The target is a bacterial HTH arsR-type domain-containing protein: MTIEQLAASDEQRVRIFKALADPTRLQIIRTLKGSRTELNCGEIGERCEASKSNASYHFRTLREAGLILVRKEAQTKYIQLHYETFDTYLPGFLDSL

The starting antibody Fv, numbered sequentially along each chain, is: VH: QVQLQQSGPRLVRPSQTLSLTCAISGDLSNLRYYYWSWIRQSPSRGLEWLGRTLLYYSDYNDYAVSVKSRITVNPDTSRNQFTLQLNSVTPEDTALYYCARIRWYNPYRSPLYFDYWGQGTLVTVSS VL: QSALTQPASVSGSPGQSITISCTGTSSDVGRLKYVNWYQQHPDKAPKVLLYEVNKRPSGVSSRFSGSKSGNTASLTISGLQAEDQADYHCSSTIFIQFIVFGGGTKLTVL

Structure prediction before any mutation:
């Protein structure tokens, strides 16, 4: 691993830890894990009791950390766990939730 | 089953941009479950992963650190294709370029390997 | 330099077993789940032989087997055949580049 590769890896780890350091975002991840499929923003908000404005901030934070993937179909956003990020940086973490 | 068909120029001058396209055909029903990747091969460096994109998921790309400042991989969901742009090329970018796919969606531990590859495009960078 | 080191070449006679090594220059290979092996015949794209160290996709001969010990993954080809003459590449899907390949090994069947 080069010095550049190590620095990039630590930057990604920091983004992930910062994204996970929030009870609402942990609950969003738990909800997505339980569904085993993508959920729209309304479904997540319902299950996590989060407002739509708070939800957007949380989704952006999770997406920027690479923990979720977001796609837009018409007027609806669908959200899915990015399983590879968890398996790579946090092996076993999803099972512990 | 899918087929990946590559196209693009085979000769590029130094300092210009290398551009390649990978078109996807066959079974198009699950495209969003895969990363769509570019990999190159040279005698001196062997196989080298360059980067990847998702179709249907906006603004998600990952690039190898070695080329991150010069590379763009663009999805084109409407045409079922994706492109490579590598800026400011030098003769060290001369290689056989492949596109390939790998599954990211793995809640049931599906295999994680490059299962379908393009035919390869030998790109020469010289003046 | 690649983070995964393979011997440049290996040779064997038909019917023999040979082993190709893939050694991490860091702890990258220590993540056992994602070491893959690819076979590449001349003028062809690589084709997967093994994934997650030792798992075979459907259609891959049981003559191909894999193992890992410490920081080294190994591909073993038993009952060597002329058609096994090819290049062999290891890869890992872990960390900052997401995918890293070894330098490749040319197998010659004598």
């Amino acid at each position: 691993m080069t010095i550049e590769q190590l620095a990039a890896s630590d930057e990604q780890r920091v983004r992930i830890f910062k994204a996970l350091a929030d009870p609402t975002r942990l609950q969003i991840i738990r909800t997505l894990k339980g569904s085993r499929t993508e959920l729209n923003c309304g479904e997540i908000g319902e299950r996590c009791e989060a407002s739509k404005s708070n939800a957007s901030y949380h989704f952006r934070t999770l997406r920027e950390a690479g923990l979720i993937l977001v796609r837009k179909e018409a007027q609806t956003k669908y959200i899915q766990l990015h399983y590879e990020t968890f398996d790579t940086y946090l092996p076993g973490f999803l099972d512990s939730l | 089953q899918v087929q990946l068909q590559q196209s693009g120029p085979r000769l590029v001058r130094p300092s210009q941009t290398l551009s390649l396209t990978c078109a996807i055909s066959g079974d198009l029903s699950n495209l969003r479950y895969y990363y769509w990747s570019w990999i190159r091969q040279s005698p001196s460096r062997g196989l080298e992963w360059l980067g990847r994109t998702l179709l249907y998921y906006s603004d998600y790309n990952d690039y190898a650190v070695s080329v991150k400042s010069r590379i763009t991989v663009n999805p084109d969901t409407s045409r079922n294709q994706f492109t490579l742009q590598l800026n400011s090329v030098t003769p060290e970018d001369t290689a056989l370029y492949y596109c390939a796919r790998i599954r990211w969606y793995n809640p049931y531990r599906s295999p994680l390997y490059f299962d379908y590859w393009g035919q390869g495009t030998l790109v020469t960078v010289s003046s | 330099q690649s983070a995964l080191t393979q011997p440049a070449s290996v040779s064997g006679s038909p019917g023999q077993s040979i082993t190709i090594s893939c050694t991490g220059t860091s702890s990258d290979v220590g993540r056992l789940k994602y070491v893959n092996w690819y076979q590449q015949h001349p003028d062809k794209a690589p084709k997967v032989l093994l994934y997650e160290v030792n798992k075979r996709p459907s259609g891959v001969s049981s003559r191909f087997s894999g193992s890992k010990s410490g920081n080294t993954a190994s591909l073993t080809i038993s009952g060597l055949q002329a058609e096994d003459q090819a290049d062999y590449h290891c890869s890992s899907t872990i960390f900052i580049q997401f995918i890293v390949f070894g330098g490749g090994t040319k197998l010659t069947v004598l």

All structures and binding outcomes here are computed predictions, not assay results.

## Heavy-chain 104

The first variant puts leucine in place of heavy-chain Trp104, a CDR-H3 residue resting against target Leu69 and Gln80. Taken on its own, the swap is predicted to favor binding strongly, and the variant becomes the incumbent.

Leucine keeps the Leu69 contact and releases Gln80. The binder shifts, bringing heavy-chain Tyr33 against target Gln80 and letting heavy-chain Tyr57 hydrogen-bond to it, while heavy-chain Tyr105 moves from there to target Glu84. The smaller hydrophobic side chain probably lets the neighboring loops settle better.

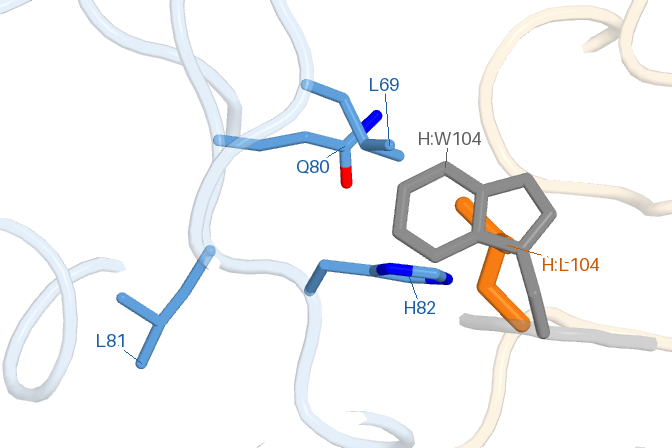
Leucine (orange) in place of heavy-chain Trp104 (gray), with target Leu69, Gln80, Leu81 and His82 (blue). Dashes in these pictures mark polar contacts in a single prediction; the text goes by what most predictions agree on, which may be fewer bonds.

## Heavy-chain 56, 57 and 106

Three heavy-chain swaps come together: arginine in place of Tyr56, aspartate in place of Tyr57 and leucine in place of Asn106. Tyr56 grazes target Arg71, and Asn106 meets target Tyr83. Tyr57 lies along target Leu69, Val70 and Arg71 and hydrogen-bonds to Glu38 and Gln80.

When introduced into this binder, the swaps severely impair predicted binding, and the incumbent stays. No reliable bound arrangement emerges. Losing the well-connected Tyr57 is a plausible cause, though the effects cannot be separated.

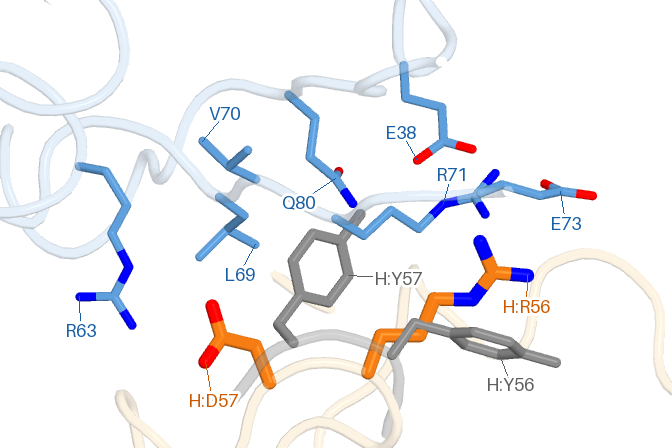
Heavy-chain Arg56 and Asp57 replacing tyrosines, overlaid on the earlier pose near target Glu38, Leu69, Val70, Arg71 and Gln80.

## Heavy-chain 60

Tryptophan goes in place of heavy-chain Tyr60, which contacts target Arg63 and Leu69 and hydrogen-bonds to the arginine. Relative to the incumbent, the swap leaves the modelled association about the same and is not kept. The larger ring covers target Gly66, Leu69 and His82 but leaves Arg63, so added packing may offset the lost hydrogen bond.

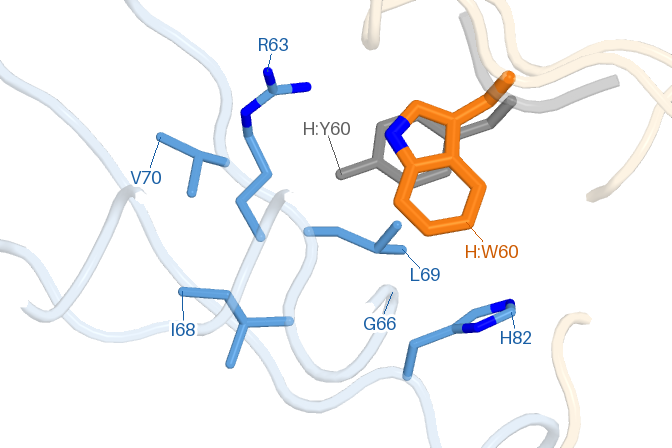
Tryptophan in place of heavy-chain Tyr60, with target Arg63, Gly66, Leu69 and His82.

## Heavy-chain 57

Alanine in place of heavy-chain Tyr57 changes the residue that spans target Leu69 through Arg71 and hydrogen-bonds to Glu38 and Gln80. Predicted binding under this swap is impaired, so tyrosine stays.

Alanine only brushes target Val70. Heavy-chain Tyr33 also leaves target Gln80, although heavy-chain Tyr108 gains target Arg36. A methyl group likely cannot replace a ring that both covers the strand and carries a hydroxyl to polar partners.

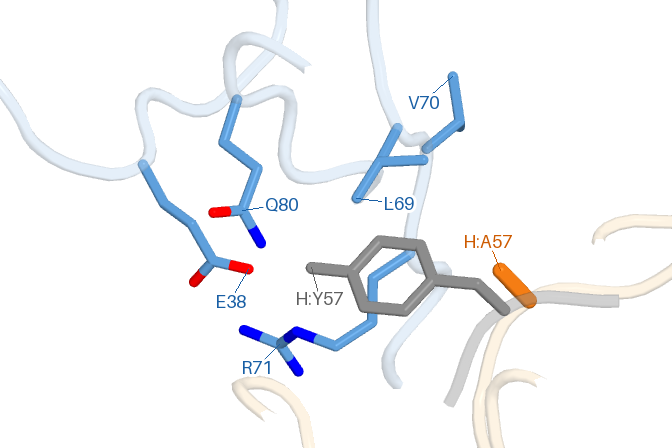
Alanine in place of heavy-chain Tyr57, with target Glu38, Leu69, Val70, Arg71 and Gln80.

## Serine at light-chain 97

This variant has serine in place of light-chain Gln97, a CDR-L3 residue scarcely reaching target Glu84 and Thr88. The swap is computed to be binding-neutral and is set aside. Serine sits against Glu84 and hydrogen-bonds to it, but that bond may do little more than replace one to water.

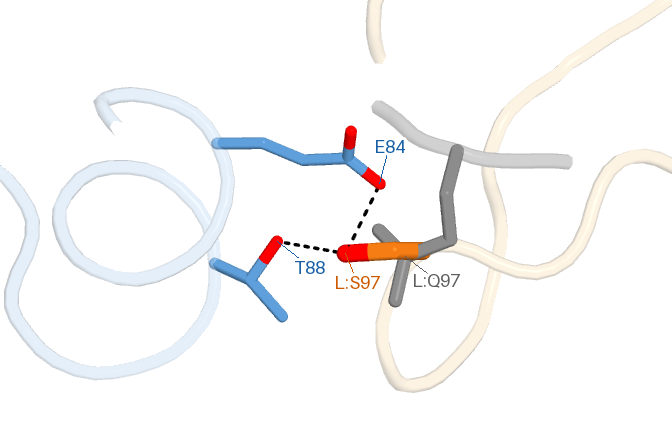
Serine in place of light-chain Gln97, with target Glu84 and Thr88.

## Heavy-chain 58

Glutamate goes in place of heavy-chain Ser58, whose backbone hydrogen-bonds to target Arg63. Taken on its own, the swap appears to favor binding in the prediction, and it joins the incumbent.

Glutamate forms a salt bridge with target Lys77 and lies against Val70, pairing with it backbone to backbone. Heavy-chain Val65 and Tyr108 gain target Glu4 and Arg36, respectively, while heavy-chain Tyr33 and Leu104 lose target Gln80 and Leu69. A negative charge probably suits this basic patch.

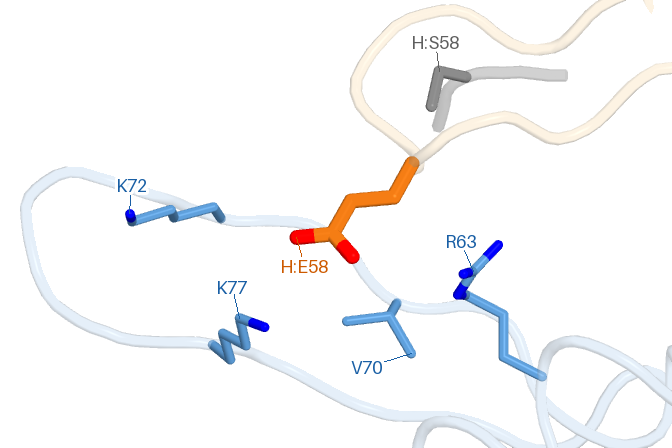
Glutamate in place of heavy-chain Ser58, with target Arg63, Val70, Lys72 and Lys77.

## Leucine at light-chain 97

Next comes leucine in place of light-chain Gln97, which now touches target Glu84 and makes a backbone hydrogen bond to it. When introduced into this binder, the swap has no appreciable effect on predicted binding, and the incumbent stands. Leucine meets target Tyr89 instead, apparently trading a polar contact for a hydrophobic one of similar worth.

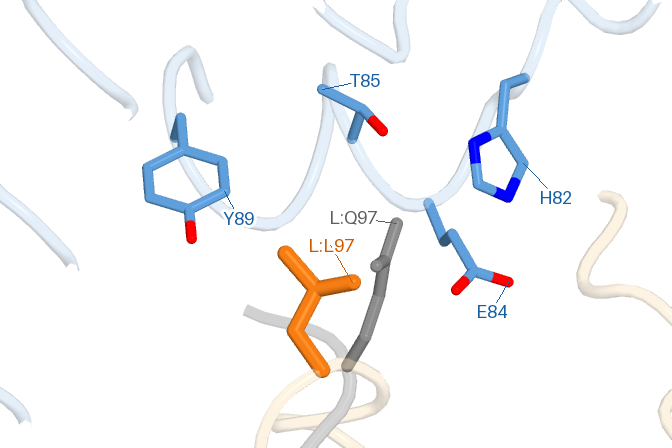
Leucine in place of light-chain Gln97, with target His82, Glu84, Thr85 and Tyr89.

## Light-chain 95, 97 and 99

This variant combines light-chain swaps: threonine in place of Phe95, leucine in place of Gln97 and tyrosine in place of Ile99. Phe95 rests on target Met1 and Ser9, Gln97 engages target Glu84, and Ile99 has no lasting partner. Relative to the incumbent, the set strengthens the modelled association, and all three are carried forward.

Leu97 settles against target Met1 and Gln5, while Thr95 and Tyr99 only skim target Thr88 and Glu84, respectively. Heavy-chain Glu58 leaves target Val70 and, with heavy-chain Asp59 and Tyr60, gains contacts to target Arg63. Heavy-chain Tyr35 loses a hydrogen bond to target Glu84. The benefit may come from this wider adjustment, and no single swap can claim it.

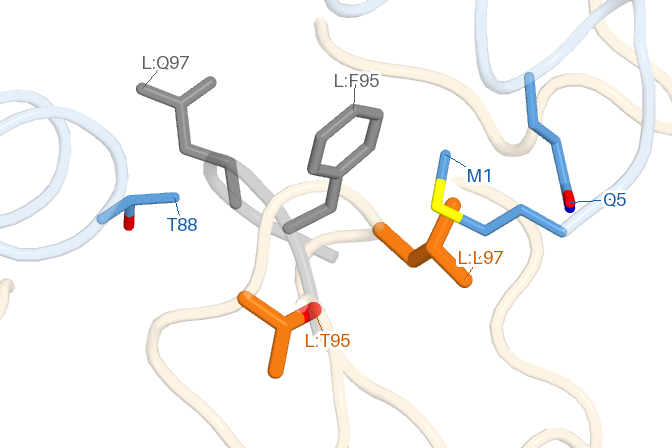
Light-chain Thr95 and Leu97 replacing phenylalanine and glutamine, with the old binder overlaid on the new pose near target Met1, Gln5 and Thr88.

## Heavy-chain 110, light-chain 96 and 99

The swaps are threonine in place of heavy-chain Ser110, phenylalanine in place of light-chain Ile96 and isoleucine in place of light-chain Tyr99. Ser110 has no stable contact, Ile96 nestles among target Met1, Thr88 and Tyr89, and Tyr99 grazes target Glu84. Predicted binding under these swaps is impaired, and none is kept.

Phe96 lies against target Glu84 instead, and the other new residues find no steady partner. Heavy-chain Glu58 and Asp59 lose their backbone bonds to target Arg63, though Asp59 gains a salt bridge to it. Losing Ile96's packing may matter, but so may removing Tyr99.

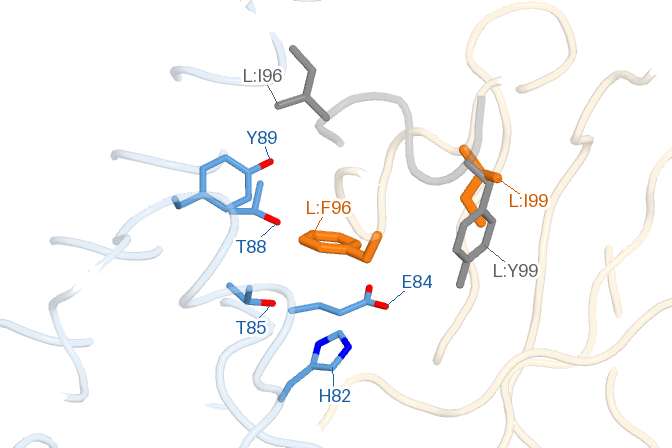
Light-chain Phe96 and Ile99 replacing isoleucine and tyrosine, with the old binder overlaid on the new pose near target Glu84, Thr88 and Tyr89.

## Light-chain 98

Tyrosine goes in place of light-chain Phe98, which only brushes target Glu84. The swap is predicted to be binding-neutral and is not retained. Tyrosine makes the same marginal contact, suggesting that its hydroxyl finds nothing useful to do.

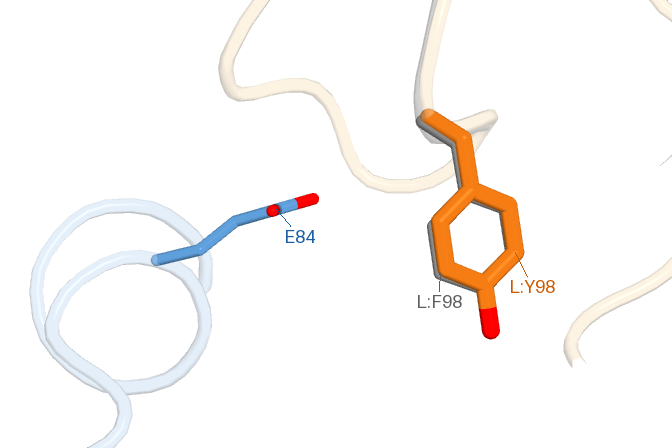
Tyrosine in place of light-chain Phe98, with target Glu84.

## Light-chain 94

Leucine goes in place of light-chain Ile94, which leans on a target helix at Glu84, Asp87 and Thr88. Taken on its own, the swap appears binding-neutral in the model, and isoleucine stays. Leucine holds Glu84 and Asp87 but not Thr88, so similar aliphatic bulk seems sufficient, whatever its branching.

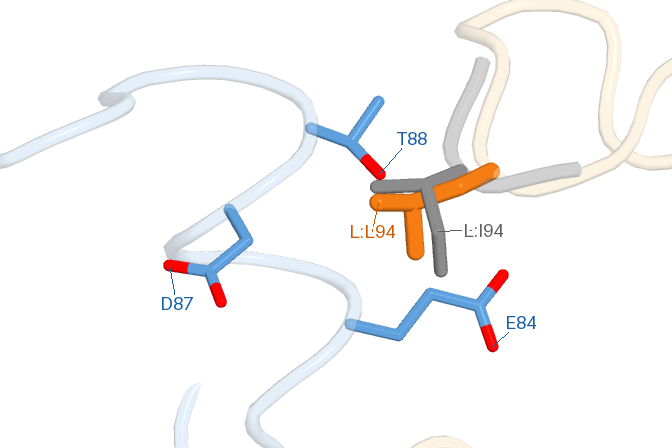
Leucine in place of light-chain Ile94, with target Glu84, Asp87 and Thr88.

## Heavy-chain 32 and 35, light-chain 94

This variant has tryptophan in place of heavy-chain Arg32, glutamine in place of heavy-chain Tyr35 and glycine in place of light-chain Ile94. Arg32 forms a salt bridge with target Glu38 while lying against the like-charged Arg71. Tyr35 hydrogen-bonds to target His82, and Ile94 covers target Glu84, Asp87 and Thr88. When introduced into this binder, the swaps greatly impair predicted binding, and the incumbent stands.

Trp32 contacts target Glu38 and Arg71 and makes a backbone hydrogen bond to Gln80, but Gln35 hardly reaches target Glu84 and Gly94 holds nothing. The binder shifts, breaking hydrogen bonds from heavy-chain Asp59 and Tyr60 to target Arg63 and Val70. New contacts elsewhere apparently cannot offset these losses, though each swap's share is unknown.

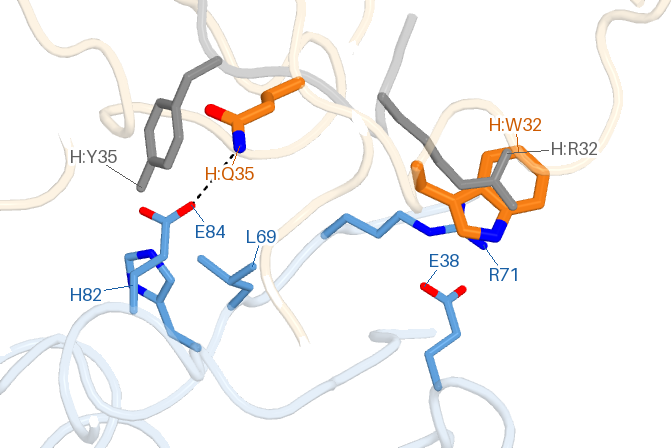
Heavy-chain Trp32 and Gln35 replacing arginine and tyrosine, with target Glu38, Arg71, His82 and Glu84.

## Threonine at light-chain 97

Threonine goes in place of light-chain Leu97, which rests on target Met1 and Gln5. Relative to the incumbent, the swap weakens the predicted association and is dropped.

Threonine hydrogen-bonds to target Glu84 and the binder moves, gaining CDR-H1 contacts but separating heavy-chain Asp59, Val65 and Tyr108 from target Arg63, Gln5 and Arg36, respectively. Serine bonds to Glu84 without penalty in an earlier background, so the displacement is a likelier cause than the bond itself.

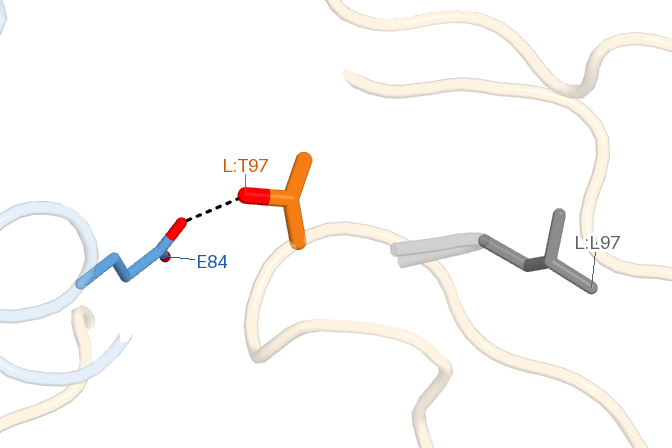
Threonine in place of light-chain Leu97, with the old binder overlaid on the new pose near target Glu84.

## Heavy-chain 56

Aspartate goes in place of heavy-chain Tyr56, which just reaches target Arg71. Computed binding under this swap is preserved, and the incumbent is unchanged. Aspartate is equally peripheral and forms no salt bridge. The ring here seems dispensable, unlike that of heavy-chain Tyr57.

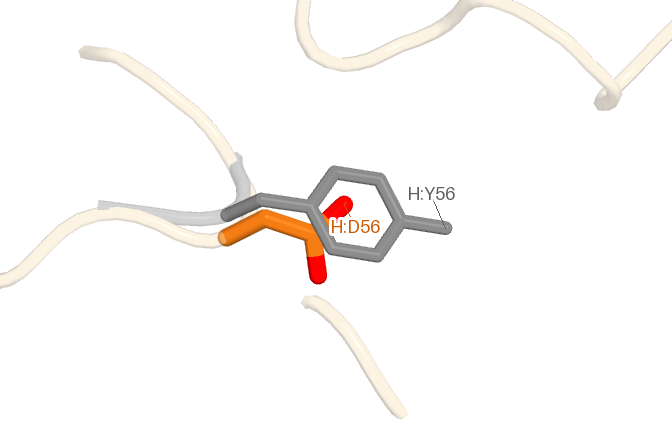
Aspartate in place of heavy-chain Tyr56, with no target residue near enough to draw.

## Heavy-chain 109, light-chain 94 and 96

The swaps are glutamine in place of heavy-chain Arg109, leucine in place of light-chain Ile94 and glutamate in place of light-chain Ile96. Arg109 has no persistent contact in the incumbent. Ile94 meets target Glu84, Asp87 and Thr88, and Ile96 meets target Met1, Thr88 and Tyr89. The combination is predicted to be binding-neutral and is not adopted.

Gln109 stays unengaged, and Leu94 retains only target Glu84. Glu96 keeps target Tyr89, hydrogen-bonds to Ser9 and forms a salt bridge with Arg13. These polar contacts may compensate for the reduced hydrophobic packing.

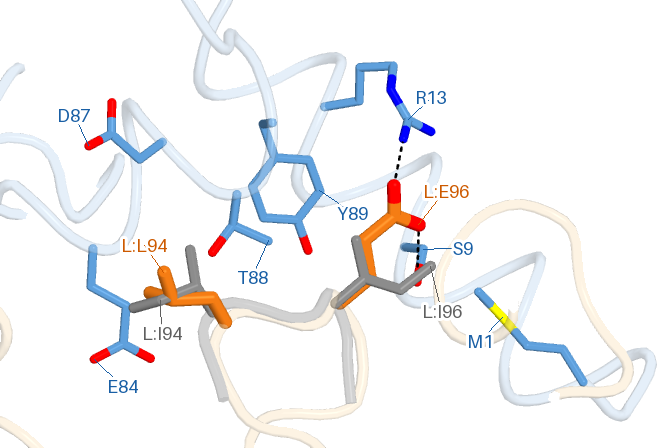
Light-chain Leu94 and Glu96 replacing isoleucines, with target Ser9, Arg13, Glu84 and Tyr89.

## Glutamine at light-chain 97

Glutamine returns in place of light-chain Leu97, the neighbor of target Met1 and Gln5. Taken on its own, the swap appears binding-neutral in the prediction, and leucine stays. Glutamine lies against Gln5 and hydrogen-bonds to it, while light-chain Ile96 loses target Met1. The earlier light-chain gain therefore probably rests on Thr95, Tyr99 or both, although their faint contacts do not explain it.

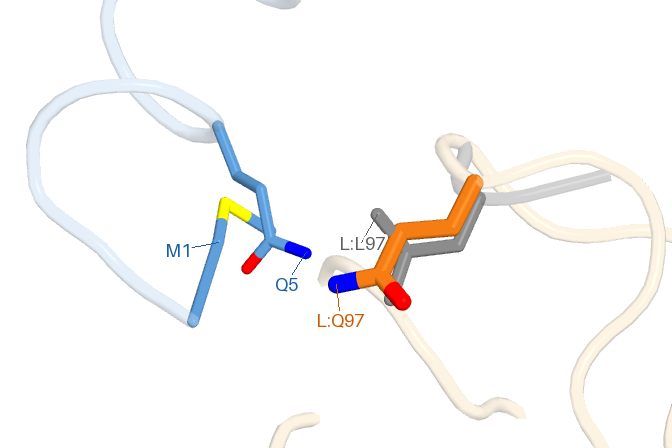
Glutamine in place of light-chain Leu97, with target Met1 and Gln5.

## What the predictions favor

The best design carries heavy-chain Leu104 and Glu58 with light-chain Thr95, Leu97 and Tyr99. It is predicted to bind far better than the start, with a confidently modelled interface.

Its sequence is: VH: QVQLQQSGPRLVRPSQTLSLTCAISGDLSNLRYYYWSWIRQSPSRGLEWLGRTLLYYEDYNDYAVSVKSRITVNPDTSRNQFTLQLNSVTPEDTALYYCARIRLYNPYRSPLYFDYWGQGTLVTVSS VL: QSALTQPASVSGSPGQSITISCTGTSSDVGRLKYVNWYQQHPDKAPKVLLYEVNKRPSGVSSRFSGSKSGNTASLTISGLQAEDQADYHCSSTITILFYVFGGGTKLTVL

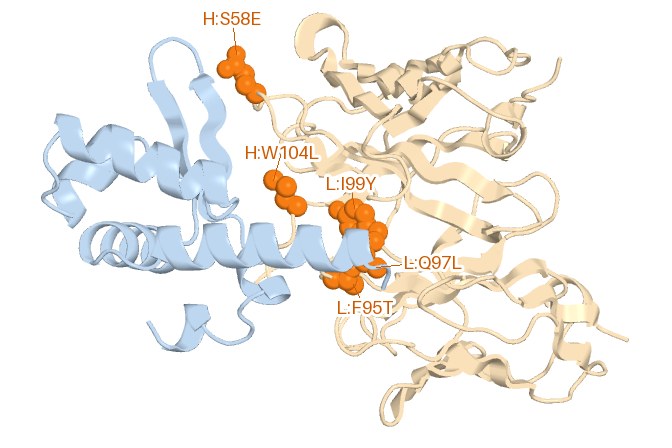
The final complex, with the target pale blue, the binder pale orange and side chains that differ from the start as orange spheres.

The predictions favor a CDR-H2 that covers the target strand from Leu69 to Arg71 and hydrogen-bonds around it. That means tyrosine at heavy-chain 57, an aromatic ring at 60, and glutamate at 58 near target Arg63 and Lys77. At heavy-chain 104, also facing target Leu69, leucine is strongly preferred to the bulkier tryptophan.

Against the target's helices, the predictions favor light-chain Thr95 and Tyr99 kept together, isoleucine or leucine at 94, and leucine or glutamine at 97 to reach target Gln5. Light-chain 96 can supply packing with isoleucine or, in the combination tried, pair with target Arg13 as glutamate. Heavy-chain 56 and light-chain 98 are peripheral and tolerate the single swaps tried.

The predictions argue against stripping the ring from heavy-chain Tyr57 or putting threonine at light-chain 97. They also disfavor removing heavy-chain Arg32, heavy-chain Tyr35 and light-chain Ile94 together, and the combination containing light-chain Phe96, though neither result isolates a culprit. An extra hydrogen bond or a larger side chain is not enough by itself, so each swap is best judged by how the whole interface settles around it.